# Mutating a minibinder against a ribonuclease P protein

The target was the ribonuclease P protein component from Thermicanus.

Target sequence: MRIHRLKKSKDFSLTLKRGRSIADSSLVIYYKKNEESIPFRVGFSVGKKVGKAVERNYYKRILREMMRKYSLRIKNGYDLVIIARVGVREKGYQEIENSLLKLLKKASLLKGDFMV

Starting binder: NILAEFAEEAADPIEFLYYLRKYIRRQIALNGGRDPDRIERKYERMAEPIVKQFEKEEEEEEQ

A model of the two together, with the target as the first chain:
Amino acid sequence: MRIHRLKKSKDFSLTLKRGRSIADSSLVIYYKKNEESIPFRVGFSVGKKVGKAVERNYYKRILREMMRKYSLRIKNGYDLVIIARVGVREKGYQEIENSLLKLLKKASLLKGDFMV
Amino acid sequence: NILAEFAEEAADPIEFLYYLRKYIRRQIALNGGRDPDRIERKYERMAEPIVKQFEKEEEEEEQ
Repeated sequence: MRIHRLKKSKDFSLTLKRGRSIADSSLVIYYKKNEESIPFRVGFSVGKKVGKAVERNYYKRILREMMRKYSLRIKNGYDLVIIARVGVREKGYQEIENSLLKLLKKASLLKGDFMV
Repeated sequence: NILAEFAEEAADPIEFLYYLRKYIRRQIALNGGRDPDRIERKYERMAEPIVKQFEKEEEEEEQ
């Protein structure tokens, strides 16, 4: 299933300006309620300090795949921006996935009784 | 031009907007927290052509 991407810079800006944020050493999630975002919309960013373009594309790809994998478990009615920080370089795939799920849970973005 | 520097430093439009938001917050703080909407609008207007260029590039990449 294809995830719905945040595409317009106005929506990125509103999410960063008016949304709440939660972070750990590897990821930041900004999120803002938007009842029209059904399903949720998500944008991805990997900071330039994380690595060269090939490395940044790798992290974007795995984060996109993780969000697609869990898309049915994520609450609708939100615009999300996920930013990979330099700390992703210290983590393997499963550690990044665990960070993503932990942050989503802490932000109350997971549906119902979904367990990490 | 500081905004042009942010555009060159950013890997993508989200990172540019992240830098822009931090810079705006700093400018408001340097003004004692006064005129936040005016300061925001000033820099958002200056950034508009850069943002539009990022949007055009994103559309071209999705074809």

All structures and binding outcomes here were computed, and none was measured experimentally.

## Step 1: L17Q

The binder's Leu17, in helix 2, lay against the target's Ser9, Phe12 and Ser13. Changing it to glutamine left the ranking about the same. Gln17 still touched Phe12 and Ser13, suggesting that this site tolerated a polar side chain. The starting design stayed.

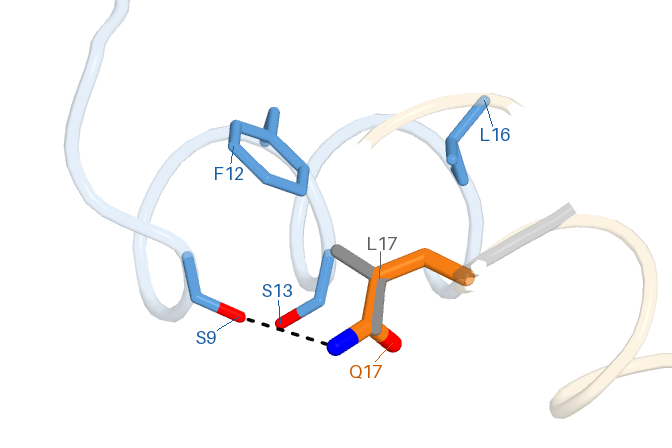
L17Q beside the target's Ser9, Phe12, Ser13 and Leu16, with the old side chain gray, the new one orange and target residues blue. Dashes in these pictures mark polar contacts in a single prediction; a bond that most other predictions lack is treated as absent in the text.

## Step 2: E9A, E44R, V51E

Glu9 in helix 1 grazed the target's Lys48; in helix 3, Glu44 formed a salt bridge with its Lys17 and Val51 touched its Ser9. The variant ranked lower and could not be placed reliably. Arg44 may have repelled the lysine, though no mutation was tested alone.

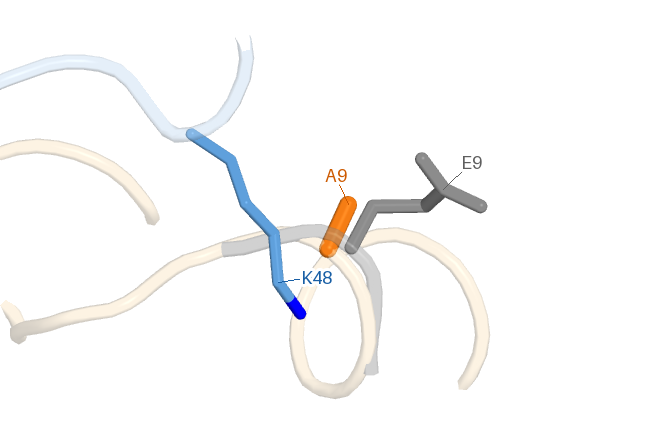
E9A near the target's Lys48, overlaid on the earlier pose.

## Step 3: E15T

Glu15, in helix 2, rested on the target's Gly47 and hydrogen-bonded to its Lys48 backbone. With threonine, the binder was less likely to bind, by the model, and its position became uncertain. The shorter side chain probably could not reach that backbone.

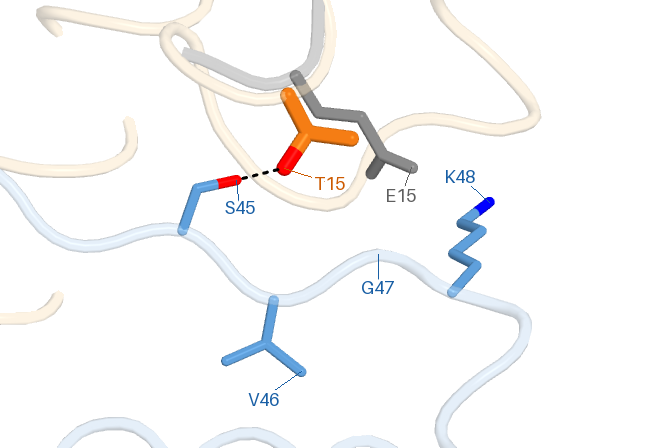
E15T beside the target's Ser45, Val46, Gly47 and Lys48.

## Step 4: E9Q, L17Q, R21Y

Along with Glu9 and Leu17, this step replaced Arg21, whose positive charge in helix 2 sat against the target's Lys17. The variant ranked far higher and became the best design so far.

Tyr21 lay against the target's Leu16 and Lys17, Gln17 hydrogen-bonded to its Ser9 and Ser13, and Gln9 still only brushed Lys48. The binder's Tyr18, Arg25 and Glu40 gained contacts with Val28, Tyr30 and Arg18, respectively, while Asp12 and Ile14 lost some. Since L17Q alone had been neutral, trading charge repulsion for aromatic packing at 21 was a plausible, unproven explanation.

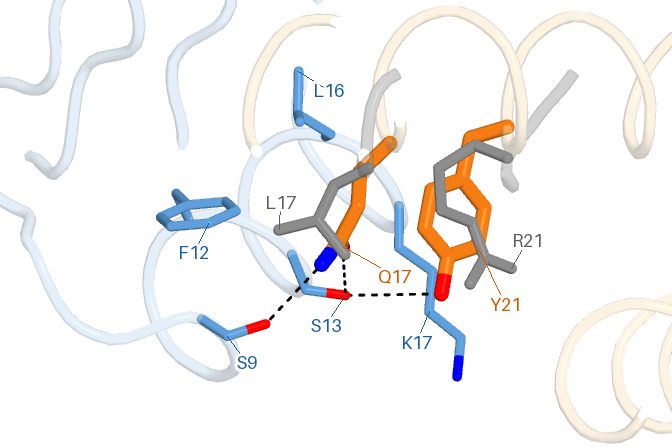
L17Q and R21Y with the target's Ser9, Phe12, Ser13, Leu16 and Lys17.

## Step 5: A10K

Ala10, in the loop before helix 2, only skimmed the target's Lys48. Lysine here was expected to make a much weaker binder. No dependable pose emerged, perhaps because a long, positive side chain crowded and repelled Lys48.

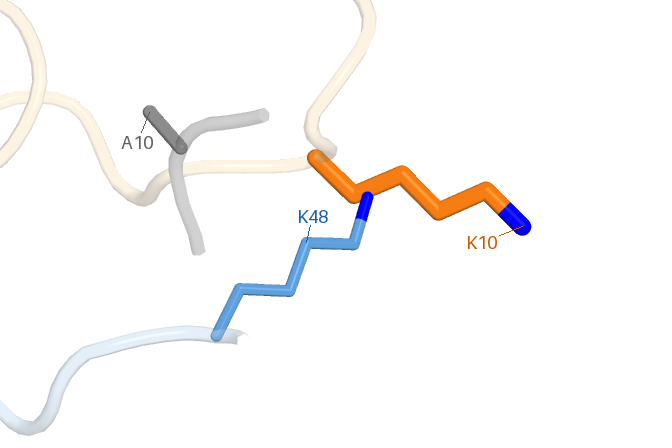
A10K near the target's Lys48, overlaid on the earlier pose.

## Step 6: Q17S, K22S, R25K

Along helix 2, Gln17 bonded to the target's Ser9 and Ser13, Lys22 grazed its Tyr30, and Arg25 hydrogen-bonded to Tyr30 and the Leu16 backbone. The mutant ranked far lower. Ser17 lost the Ser9 bond, Ser22 made no lasting contact, and Lys25 kept neither bond. Lysine probably could not bridge two partners as arginine's broad tip had.

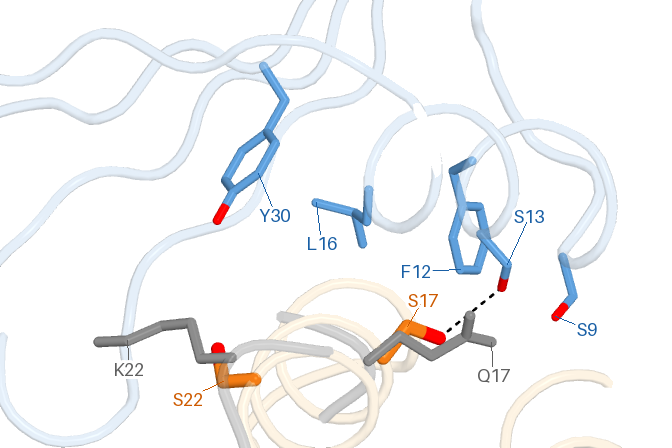
Q17S and K22S with the target's Ser9, Phe12, Ser13, Leu16 and Tyr30.

## Step 7: A10W, Y21D, R25M

These mutations replaced Ala10, near the target's Lys48; Tyr21, against its Leu16 and Lys17; and the hydrogen-bonding Arg25. By the model, binding became much less likely, with no trustworthy pose. Added bulk at 10, a lost ring at 21 or lost hydrogen bonds at 25 could each have contributed.

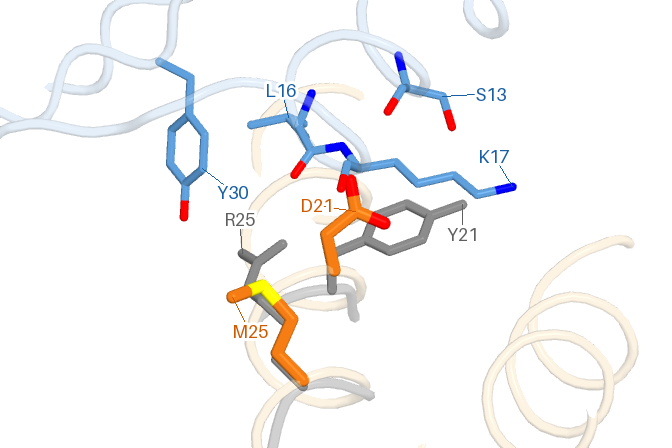
Y21D and R25M overlaid on the earlier pose, with the target's Ser13, Leu16, Lys17 and Tyr30.

## Step 8: P13G

Pro13, at the start of helix 2, pressed against the target's Phe12. The glycine variant was expected to be a stronger binder and was carried forward. Gly13 hardly touched Phe12, but the binder's Asp12 regained a salt bridge with the target's Lys60. Removing the rigid ring may have let the neighboring loop settle better.

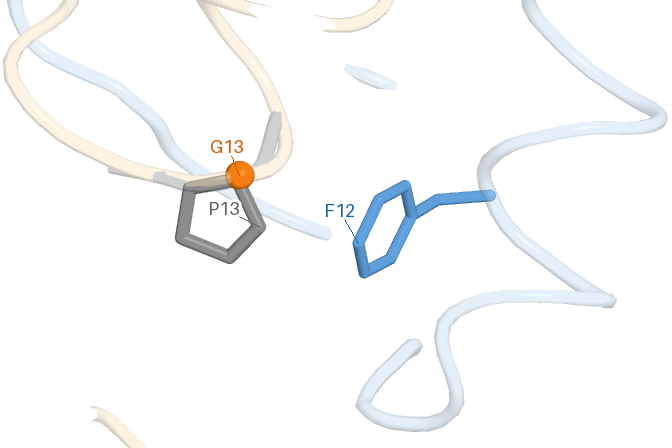
P13G beside the target's Phe12.

## Step 9: Q9E, Q17S, R25K

Gln9, which brushed the target's Lys48, reverted to glutamate, and the hydrogen-bonding Gln17 and Arg25 were replaced again. The result ranked far lower. Glu9 remained peripheral, while Ser17 and Lys25 made no steady contact. As in step 6, that pair was the likely cause.

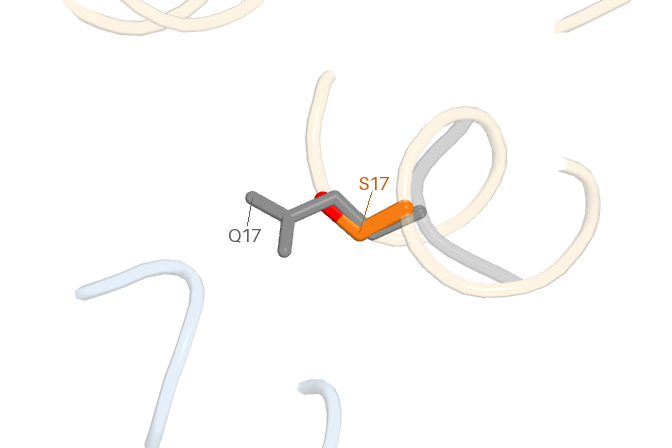
Q17S, with the old binder overlaid on the new pose and no target residue close enough to draw.

## Step 10: G13L, E15D, Q17L

Gly13 skimmed the target's Phe12, Glu15 bonded to its Lys48 backbone, and Gln17 bonded to its Ser9 and Ser13. Changing all three gave a much weaker binder, as predicted by the model. Both leucines touched Phe12, but the hydrogen bonds from 15 and 17 vanished, as did Arg25's bond to the target's Tyr30. The new packing apparently did not compensate.

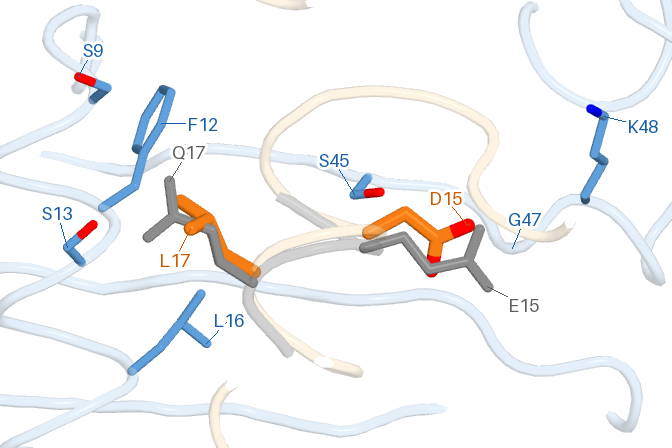
Q17L and E15D with the target's Ser9, Phe12, Ser13, Leu16, Ser45, Gly47 and Lys48.

## Step 11: E8P, K22A, V51A

Glu8, in helix 1, bonded through its backbone to the target's Lys48, while Lys22 and Val51 grazed its Tyr30 and Ser9. This combination ranked far lower. Pro8 kept the backbone bond, yet the binder's Gln17, Arg25 and Glu55 each lost a hydrogen bond, despite gains elsewhere. The mutated residues' own contacts did not explain the drop.

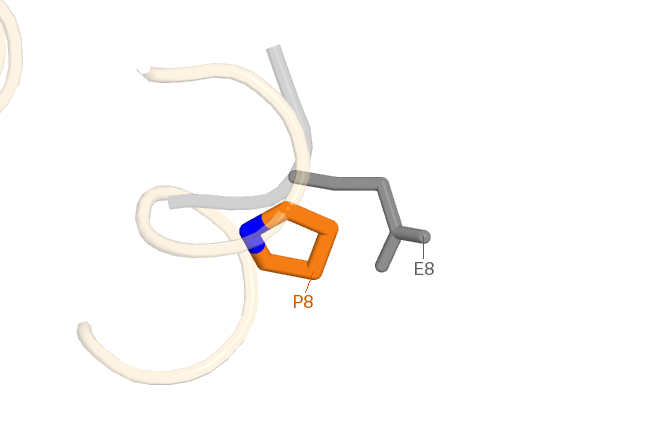
E8P, with no target residue close enough to draw.

## Step 12: A10V, I14V, Y18M

Ala10 bordered the target's Lys48. In helix 2, Ile14 nestled among the target's Phe12, Gly43, Ser45 and Ile83, and Tyr18 covered its Val28, Tyr30 and Ile83. The variant was far less likely to bind, by the model. Val10 stayed peripheral, Val14 lost Gly43 and Met18 lost Val28, so the smaller residues probably underfilled this largely hydrophobic patch.

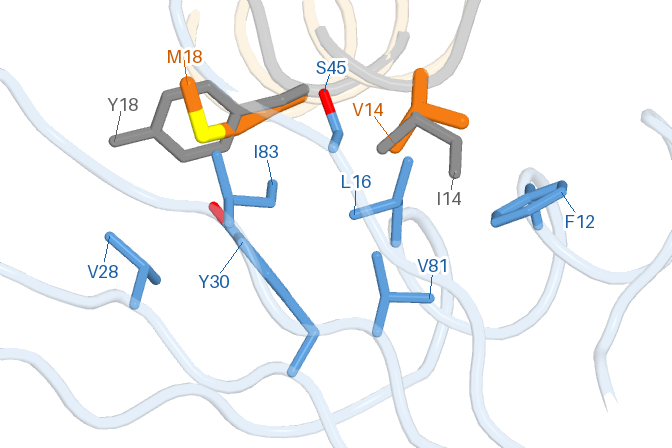
I14V and Y18M with the target's Phe12, Leu16, Val28, Tyr30, Ser45, Val81 and Ile83.

## Step 13: A11V, Y18R, E62M

Ala11, in the loop, sat against the target's Lys48 and Arg56, Tyr18 covered the hydrophobic patch, and Glu62 in helix 3 grazed the target's Lys7. The mutant ranked far lower and lacked a reliable pose. A charged arginine on that patch was one likely problem; crowding by Val11 was another possibility.

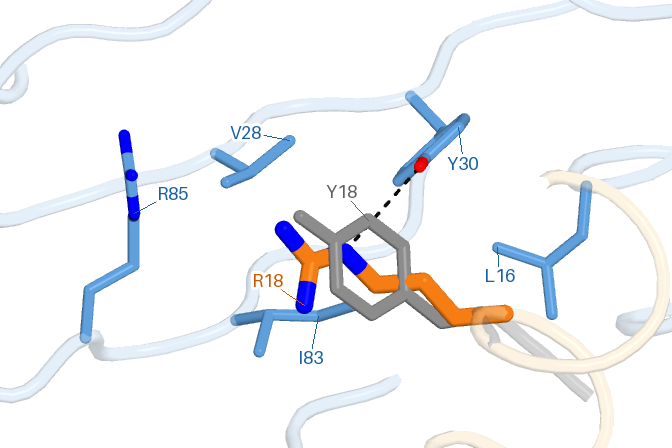
Y18R with the target's Leu16, Val28, Tyr30, Ile83 and Arg85.

## Step 14: E8T, Q17H, R34K

Glu8's backbone bonded to the target's Lys48, Gln17 bonded to its Ser9 and Ser13, and Arg34, in a loop, had no lasting contact. This variant ranked higher and became the best design so far.

Thr8 preserved the backbone bond and Lys34 remained free. His17 lay against the target's Phe12 and Ser13 without glutamine's hydrogen bonds, and Arg25 added a bond to the target's Lys17 backbone. A ring may have suited 17, but no mutation was isolated.

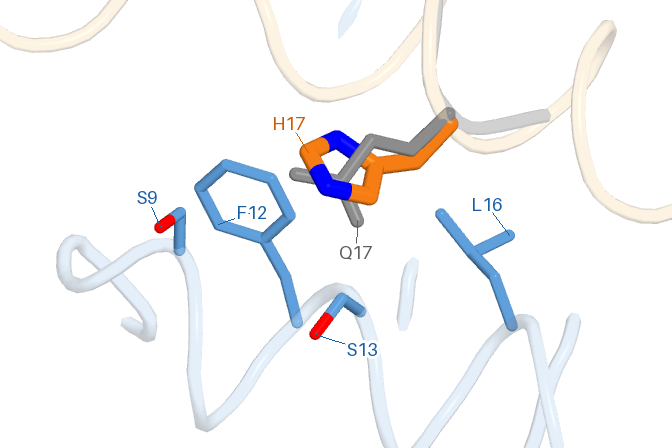
Q17H with the target's Ser9, Phe12, Ser13 and Leu16.

## Step 15: I14Q

Ile14 occupied the pocket lined by the target's Phe12, Gly43, Ser45 and Ile83. Glutamine there was expected to weaken binding greatly, and the pose became unreliable. Burying a polar amide among mostly nonpolar surfaces was probably costly.

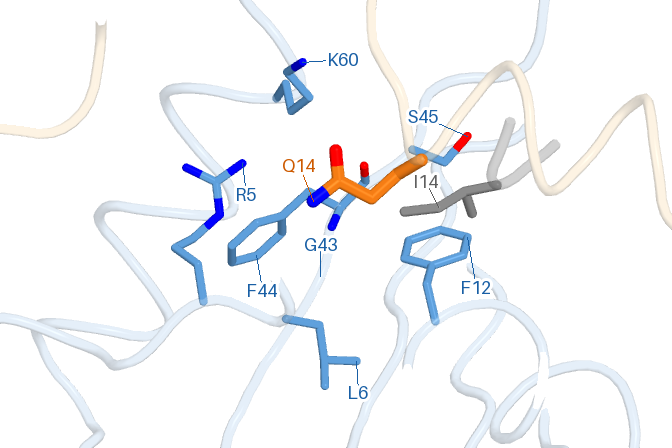
I14Q with the target's Arg5, Leu6, Phe12, Gly43, Phe44, Ser45 and Lys60.

## Step 16: D12Y, I14E, K22V

The loop residue Asp12 hydrogen-bonded to the target's Ser45, Ile14 filled the pocket, and Lys22 brushed the target's Tyr30. The triple mutant ranked far lower and could not be placed with confidence. Given step 15, a charge at 14 may have been enough.

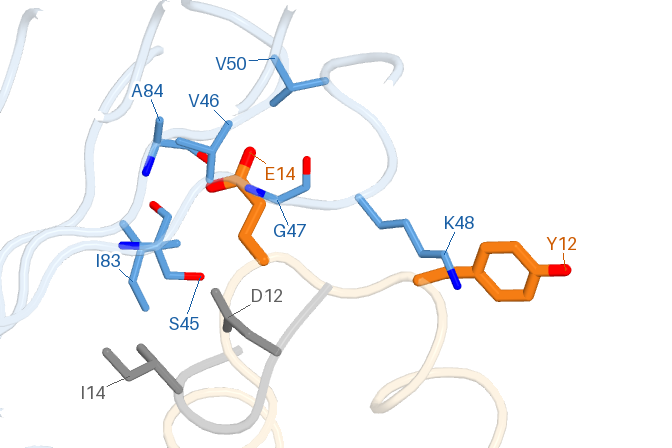
I14E and D12Y overlaid on the earlier pose, with the target's Ser45, Val46, Gly47, Lys48 and Ile83.

## Step 17: E61A

Glu61, near the end of helix 3, made no steady contact with the target. Alanine ranked about level and was not adopted. It made no such contact either, as expected away from the interface.

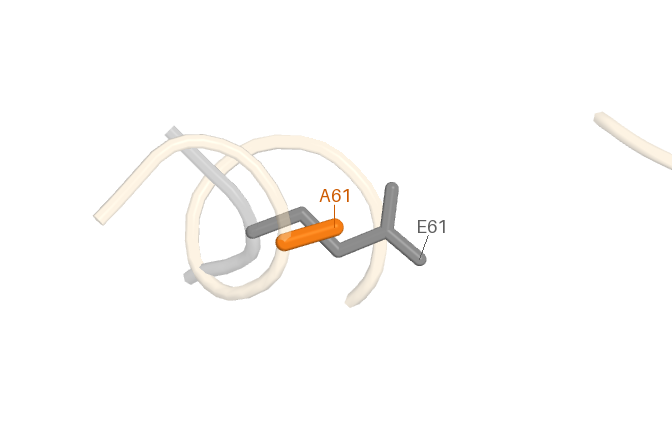
E61A, with no target residue near enough to show.

## Step 18: E15D, Y18G, E55S

Glu15 bonded to the target's Lys48 backbone, Tyr18 covered the hydrophobic patch, and Glu55 in helix 3 hydrogen-bonded to the target's Ser9. With all three shortened, the design was much less likely to bind, by the model. No credible pose remained, probably because several anchors were weakened together.

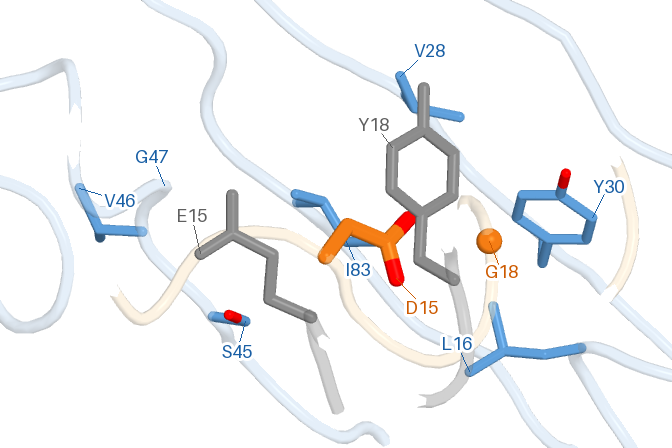
E15D and Y18G overlaid on the earlier pose, with the target's Leu16, Val28, Tyr30, Ser45, Gly47 and Ile83.

## What the predictions favored

The best design came from step 14 and carried E8T, E9Q, P13G, L17H, R21Y and R34K. It ranked far higher than the start, with a confidently predicted interface.

Final binder: NILAEFATQAADGIEFHYYLYKYIRRQIALNGGKDPDRIERKYERMAEPIVKQFEKEEEEEEQ

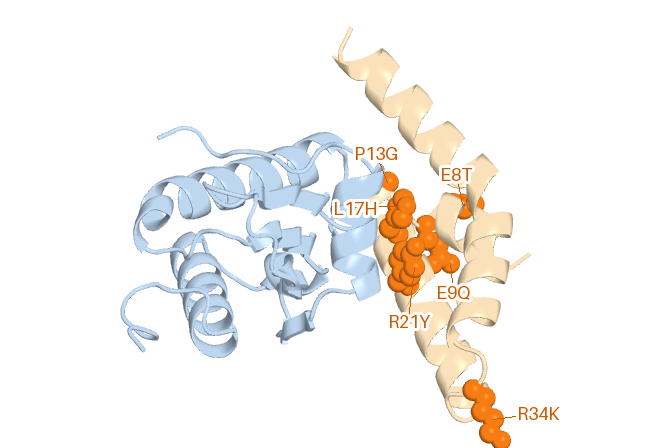
The final complex, with the target pale blue, the binder pale orange and side chains that differ from the start as orange spheres.

The predictions favored an interface centered on helix 2: hydrophobic Ile14 in the pocket by the target's Phe12 and Ile83, aromatic Tyr18 over its Val28 and Tyr30, and Tyr21 against its Leu16 and Lys17. Glycine beat proline at binder position 13, while 17 accepted leucine, glutamine or histidine, depending on context.

Around this core, long polar side chains supplied hydrogen bonds: Glu15 to the target's Lys48 backbone, Arg25 to its Tyr30 and nearby backbone, and Glu55 to its Ser9. The binder's Asp12 bonded to Ser45, and its Glu40 and Glu44 paired with the target's positive Lys17.

Single mutations argued against a polar residue at binder position 14, a shorter one at 15 and lysine at 10. Combined mutations suggested, less firmly, avoiding bulk at 10 and 11, loss of the ring at 18, replacement of Arg25, and positive charges facing the target's Lys17.